# Substitutions in a nanobody against a copper chaperone

The target is a copper chaperone from Betaproteobacteria, or possibly one domain of it.

Target sequence: MITLSVEKVKCGGCAANVKQAVLAKDPQAQVQVDVANKQVEIDSRLDGHTLATIVSQAGYPATLQA

Starting nanobody: EVQLVESGGGLVKPGGSLRLSCAASGRTDSIFMMAWFRQAPGKEREFVSAIFYDGTTVYADSVKGRFTISRDNAKNSLYLQMNSLRAEDTAVYYCAAVVDVDDDGRYWVKYYWGQGTLVTVSS

This is the structural model for those sequences.
């Protein structure tokens, strides 16, 4: 379970863009976006650095949490 | 909830073609992505292809150039055209639908699966 901090995720549309970016790289990923806390939780075969890069490259700068 | 029914599997010789279909019913308006996966006996389920609500498609490297995914939104149906079939394509093929769930500012995905259709490629 990987947690990303994503300050620009502000609504359902942002959440949908993040989910699509992740699922395009891992179509079996579990993804949860919490808009209030600006966090994205991901269960994936990809590592946290790869996931942070994917989400950042989709336009949502992401920071991997400890 | 979403119900998925696959069809179109069968026995085909190497080099042949098949077209798989998947009919979706239920709450299909929230489907975010539809996909094909496959599982050969004794192996893990593997990704084949997906199509997103915006028409974006993704293919596993092993099927690129041979398989084509498509969707008919009017019929709520997903298709997989399989050409140049090989023995290693033998598997049970599963349709999956990924639903976008919105619950009070929390957005996640839920997977629904069909029961599968068998494709056998044998000379």
């Amino acid at each position: 379970m990987i947690t990303l901090s994503v300050e620009k995720v502000k609504c359902g549309g942002c959440a949908a863009n993040v989910k699509q970016a992740v699922l395009a790289k891992d179509p079996q990923a579990q993804v949860q976006v919490d808009v209030a806390n600006k966090q994205v939780e991901i269960d994936s075969r990809l590592d946290g650095h790869t996931l942070a890069t994917i989400v950042s490259q989709a336009g949502y700068p992401a920071t991997l949490q400890a | 909830e979403v119900q998925l029914v696959e069809s179109g599997g069968g026995l085909v010789k190497p080099g042949g073609s098949l077209r798989l279909s998947c009919a979706a019913s239920g709450r299909t308006d929230s489907i975010f992505m539809m996909a094909w996966f496959r599982q050969a006996p004794g192996k893990e389920r593997e990704f084949v292809s997906a199509i997103f609500y915006d028409g974006t498609t993704v293919y596993a490297d092993s099927v690129k150039g041979r398989f084509t995914i498509s969707r008919d939104n009017a019929k709520n149906s997903l298709y997989l055209q399989m050409n140049s079939l090989r023995a290693e394509d033998t598997a049970v093929y599963y349709c999956a639908a990924v639903v976008d769930v919105d619950d009070d500012g929390r957005y996640w995905v839920k997977y629904y699966w069909g029961q599968g259709t068998l494709v056998t490629v044998s000379s």

Every structure and binding effect here is predicted by computation, and none is an experimental finding. Numbering runs sequentially along each chain, without an antibody scheme, and residues belong to the binder unless marked as the target's.

In the starting design, CDR3 runs alongside a target strand, with Gly105, Tyr107 and Val109 hydrogen-bonded backbone to backbone with target Val35, Val33 and Val31. The Tyr107 ring covers target Gly12, Ala15 and Val35, and Trp108 rests on target Gln32. Asp100 and Arg106 form salt bridges with target Lys19 and Asp34, respectively.

Phe32 in CDR1 and Phe52 in CDR2 lie against a target helix, where Asp54 hydrogen-bonds to target Gln20. Tyr111 and framework residues Phe37 and Phe47 meet the target loop around Pro27 and Gln28. Each mutant is built on the best design so far, called the parent sequence.

## 1. Mutant V58K, Y111H

Next to the parent sequence, the V58K/Y111H mutant is predicted to bind better. His111 keeps tyrosine's packing against target Gln28 and its hydrogen bond to the target Ala29 backbone, but gives up target Pro27 and Gln30. Lys58 in CDR2, like valine, only grazes target Ala24. These contacts do not explain the gain. Both substitutions carry forward.

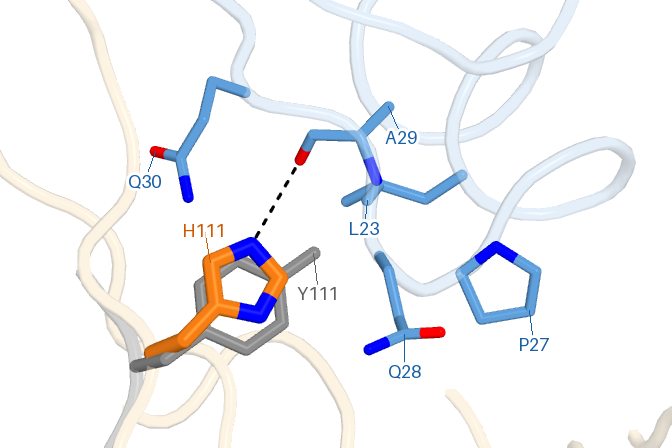
Y111H beside target Pro27 to Gln30, with the old side chain gray, the new one orange and target residues blue. Each close-up shows one of several predicted models, with close polar atoms joined by dashes; some don't hold up in repeat predictions, and the text doesn't count them.

## 2. Mutant F32L, D54N

After F32L and D54N, the binder shows a large loss in predicted affinity. Phe32 spans target Ala16, Lys19, Gln20 and Leu23, whereas leucine just reaches the last of these. Asn54 loses the hydrogen bond to target Gln20. A broad, flat ring probably covers this helix better than a branched side chain. The parent sequence stays.

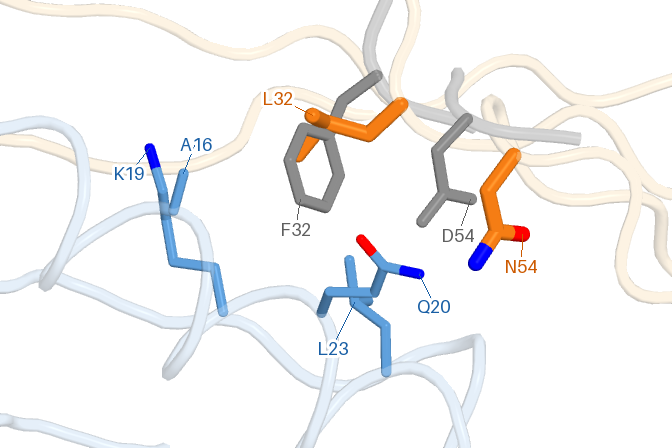
F32L and D54N near target Ala16, Lys19, Gln20 and Leu23.

## 3. Mutant M33W, H111Q

The modelled interface of M33W/H111Q is far worse than the parent's. In the parent, Met33 in CDR1 rests on target Pro27 and His111 on target Gln28. The mutant cannot be placed reliably, so crowding of this loop by tryptophan is only a guess. Neither substitution is kept.

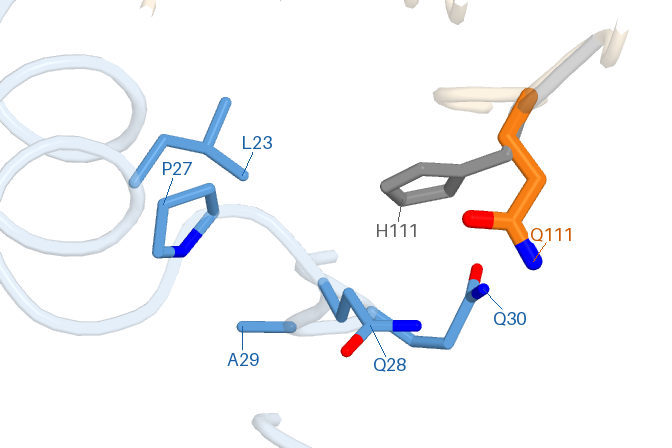
H111Q laid onto the parent's pose, near target Pro27 to Gln30.

## 4. Mutant F32R, T56R

The F32R/T56R mutant is predicted to bind far more weakly than the parent sequence. Arg32 trades the ring's helix packing for a glancing contact with target Ala16. Arg56 in CDR2 hydrogen-bonds to target Asn17, where threonine only brushes target Gln20, but Asp54 and His111 lose their hydrogen bonds. The new polar contact seems a poor exchange, and the mutant is dropped.

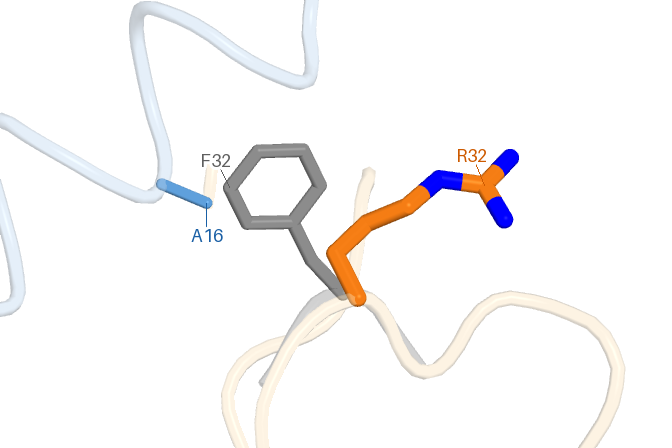
F32R near target Ala16, with the parent laid onto the mutant's pose.

## 5. Mutant Y53L, W108L

Y53L and W108L bring a loss in predicted affinity. Leu53 in CDR2 lacks tyrosine's faint contacts with target Ala16 and Gln20, and Phe32 slips off target Ala16. Leu108 still meets target Gln32, though it presumably offers less surface than tryptophan. The parent stands.

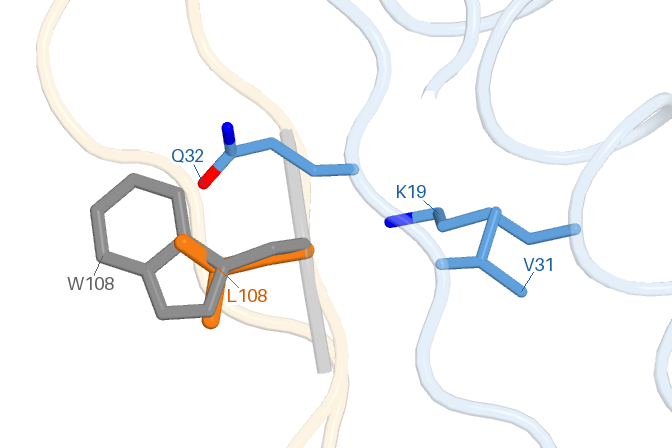
W108L near target Lys19, Val31 and Gln32.

## 6. Mutant M33Y, Y107T

For M33Y/Y107T, the computed interface is much poorer than the parent's. Tyr33 keeps methionine's contact with target Pro27, hydrogen-bonds to its backbone and reaches target Leu23. Thr107 retains the strand pairing and hydrogen-bonds to target Lys19, but leaves target Gly12, Ala15 and Val35 uncovered. Added hydrogen bonds apparently cannot replace that nonpolar packing. Both substitutions are discarded.

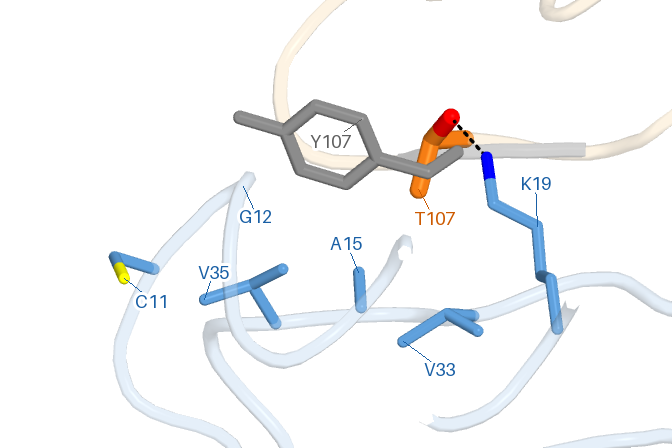
Y107T near target Gly12, Ala15, Lys19, Val33 and Val35.

## 7. Mutant Y107W, W108V

Against the parent sequence, Y107W/W108V is expected to bind far worse. Trp107 covers target Gly12 and Ala15 but misses target Val35, while Val108 stays on target Gln32. Arg106 gains a salt bridge to target Glu41, and Asp54 loses its hydrogen bond. Ring shape at 107 may matter, as may bulk at 108. Neither is retained.

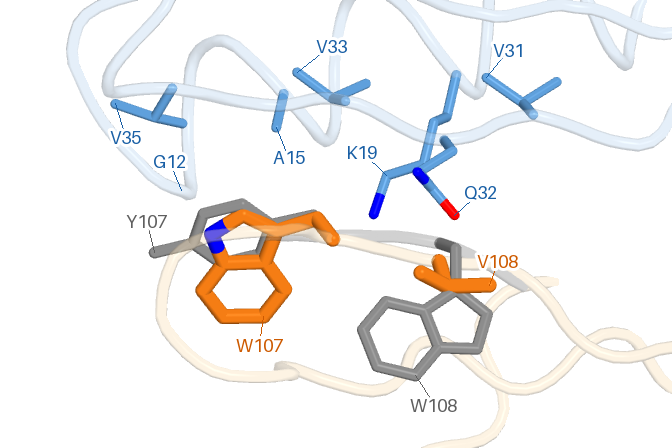
Y107W and W108V near target Gly12, Ala15, Gln32 and Val35.

## 8. Mutant D54N, D100W

After D54N and D100W, predicted affinity is about level with the parent's. Trp100 exchanges the salt bridge for packing against target Ala15, Ala16 and Lys19. Asn54 lets go of target Gln20, and Phe32 and Phe52 shed some helix contacts. The new nonpolar surface plausibly offsets these losses. The parent sequence is unchanged.

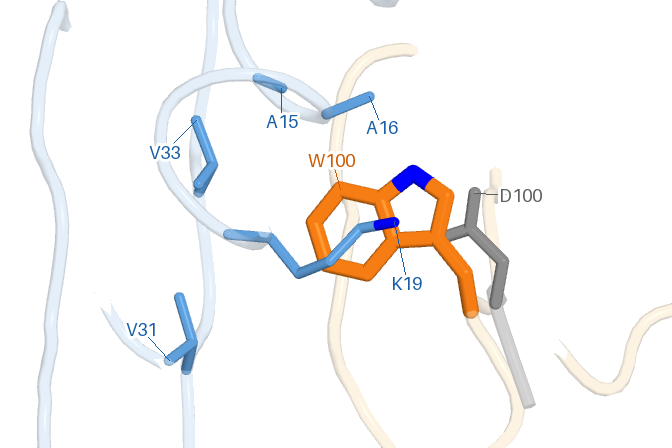
D100W near target Ala15, Ala16 and Lys19.

## 9. Mutant F52W, Y53K

The F52W/Y53K interface is predicted to be far worse than the parent's. Trp52 meets target Gln20, Leu23 and Ala24 as phenylalanine does, while Lys53 loses tyrosine's light touch on the helix. Phe32 leaves target Ala16 and Asp54 no longer bonds to target Gln20, suggesting that the added bulk or charge disturbs its neighbours. The mutant is set aside.

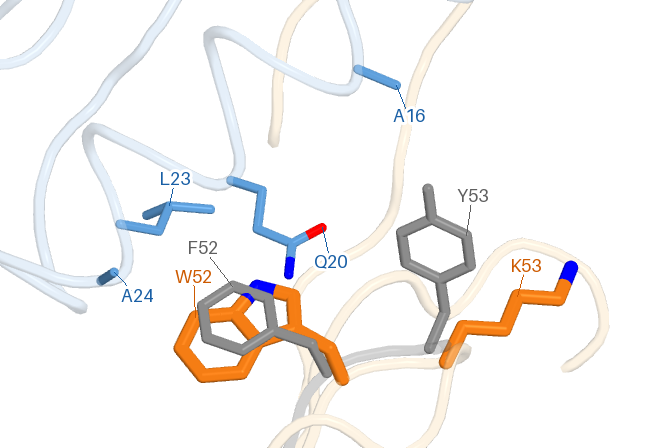
F52W and Y53K near target Ala16, Gln20, Leu23 and Ala24.

## 10. Mutant K58D, D102E

The K58D/D102E mutant is predicted to bind about as well as the parent sequence. Residue 58 only skims target Ala24 with either charge, and neither acid at CDR3 position 102 holds a lasting contact. Both positions appear peripheral. The parent keeps Lys58 and Asp102.

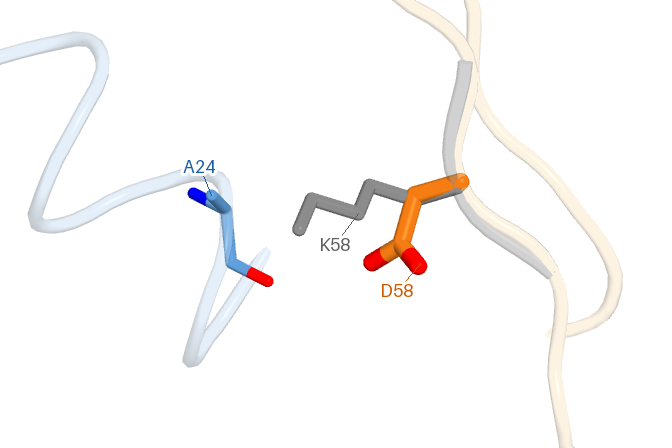
K58D near target Ala24.

## 11. Mutant D100E, Y107L

With D100E and Y107L, computed affinity falls steeply. The substitutions lengthen the acid that pairs with target Lys19 and remove the ring covering target Gly12, Ala15 and Val35. No dependable pose emerges, so contacts cannot show which matters more. Neither carries forward.

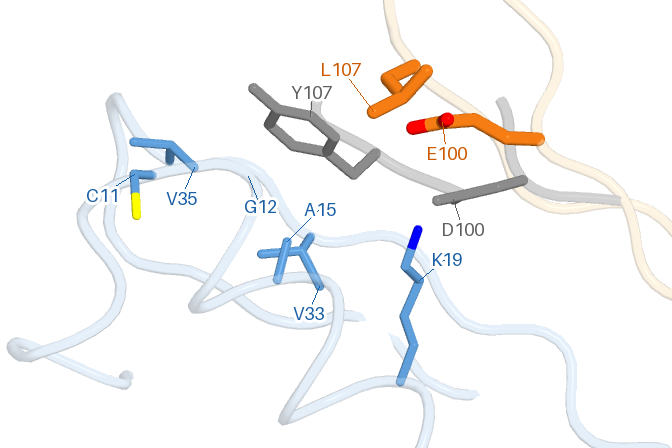
Y107L and D100E laid onto the parent's pose, near target Gly12, Ala15, Lys19 and Val35.

## 12. Mutant D100R, G105A

The predicted interface for D100R/G105A falls far below the parent's. Arg100 puts a positive charge where aspartate pairs with target Lys19, and Ala105 adds a methyl where glycine bonds to the target Val35 backbone. Repulsion from the lysine is plausible, but the placement is too uncertain to confirm it. The parent stays.

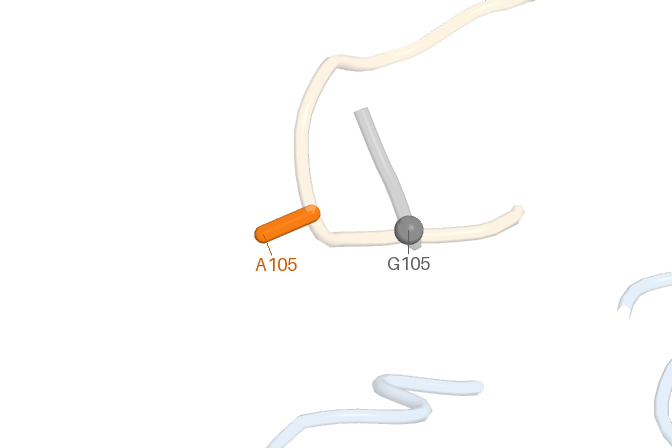
G105A laid onto the parent's pose, with no target residue close enough to draw.

## 13. Mutant T56V, G105S

Next to the parent sequence, T56V/G105S is predicted to bind better. Ser105 preserves glycine's backbone bond with target Val35, adds a hydrogen bond to target Asp34 and nestles against target Ala36. Val56, like threonine, only brushes target Gln20. The contacts point to serine, whose small hydroxyl suits a neighbouring carboxylate, although neither substitution is tested alone. Both join the parent sequence.

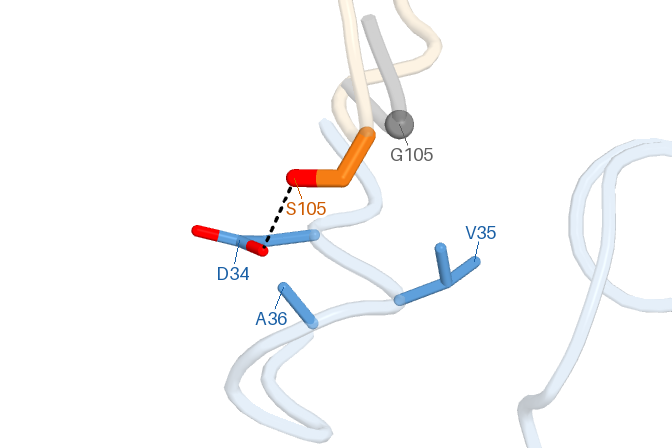
G105S near target Asp34, Val35 and Ala36.

## 14. Mutant F32W, W108M

After F32W and W108M, predicted affinity drops sharply from that of the new parent. Trp32 holds target Lys19, Gln20 and Leu23 but loses target Ala16. Met108 remains on target Gln32. Ser105 loses its bond to target Asp34, while Asp102 gains a salt bridge to target Lys19. The larger ring may fit the helix less well, or the loss of Trp108 may be costly. Neither is kept.

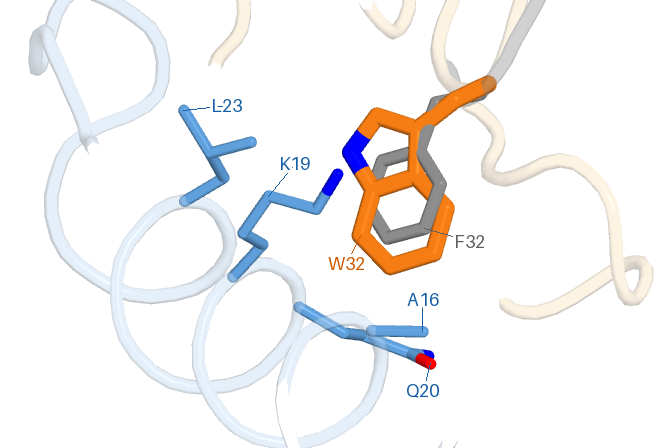
F32W near target Ala16, Lys19, Gln20 and Leu23.

## 15. Mutant F32L, Y107L

The modelled interface of F32L/Y107L is much worse than the parent's. Leu32 makes only glancing contact with target Lys19 and Leu23. Leu107 keeps the strand pairing and target Ala15 and Val35 but misses target Gly12, and Ser105 disengages from target Asp34 and Ala36. Hydrophobicity without the reach of the rings seems insufficient. The parent stands.

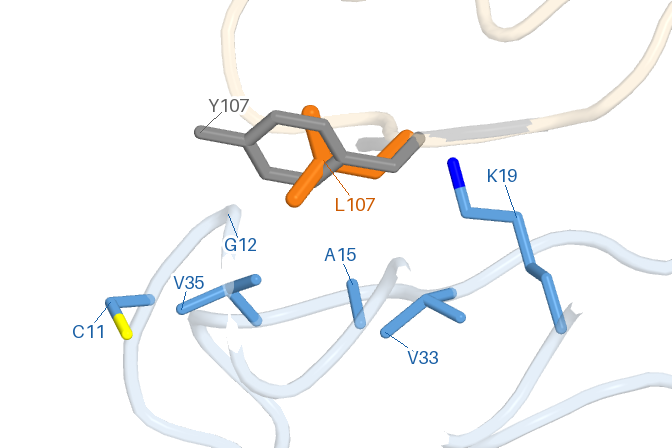
Y107L near target Gly12, Ala15, Val33 and Val35.

## 16. Mutant F32I, D54R

The F32I/D54R mutant is expected to bind far more weakly than the parent sequence. Ile32 merely grazes target Leu23, and Arg54 finds no stable partner in place of target Gln20. Phe52 also leaves that glutamine, and Ser105 loses its bond to target Asp34. Reduced helix coverage is again a likely cause. Both substitutions are dropped.

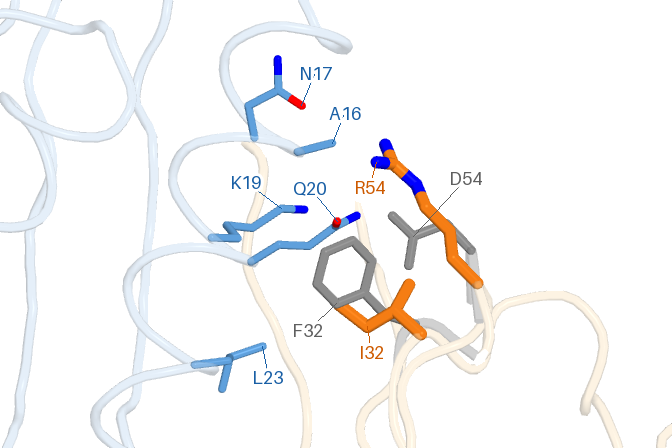
F32I and D54R near target Ala16, Asn17, Lys19, Gln20 and Leu23.

## The final design and what the target wants

Mutant 13 is the best design overall, carrying T56V, V58K, G105S and Y111H. It is predicted to bind far better than the starting nanobody, and its interface is modelled with confidence.

Final sequence: EVQLVESGGGLVKPGGSLRLSCAASGRTDSIFMMAWFRQAPGKEREFVSAIFYDGVTKYADSVKGRFTISRDNAKNSLYLQMNSLRAEDTAVYYCAAVVDVDDDSRYWVKHYWGQGTLVTVSS

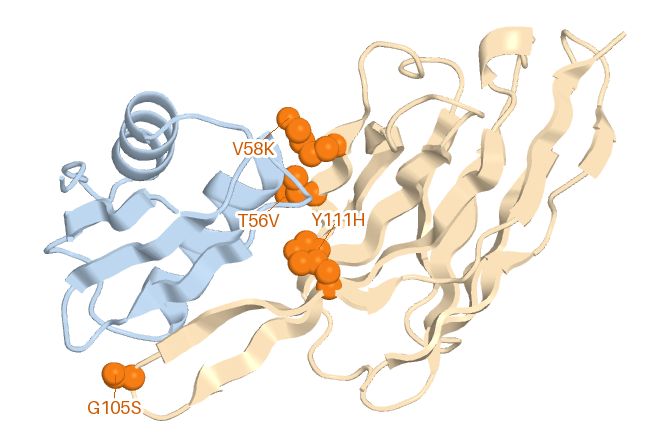
The final complex, with the target pale blue, the binder pale orange and side chains that differ from the start as orange spheres.

Because substitutions come in pairs, preferences at single positions are inferences. Along the target strand, the predictions favor backbone pairing through residues 105, 107 and 109. They favor a small hydrogen-bond donor at 105 facing target Asp34, tyrosine at 107 spanning target Gly12, Ala15 and Val35, and tryptophan at 108 over target Gln32.

On the target helix, they favor phenylalanine at 32 and 52. Asp54 and Asp100 suit target Gln20 and Lys19, although asparagine and tryptophan together do about as well. At the target's Pro27–Ala29 loop, the preferred design uses Met33 and His111, supported by framework Phe37, Phe47 and Trp113. Positions 58 and 102 appear tolerant.

The predictions argue against replacing Phe32 or Tyr107, even with a larger ring, and more tentatively against extra bulk at 33 or 52 and positive charge at 100. Above all, they disfavor giving up well-fitted aromatic packing in exchange for new polar contacts.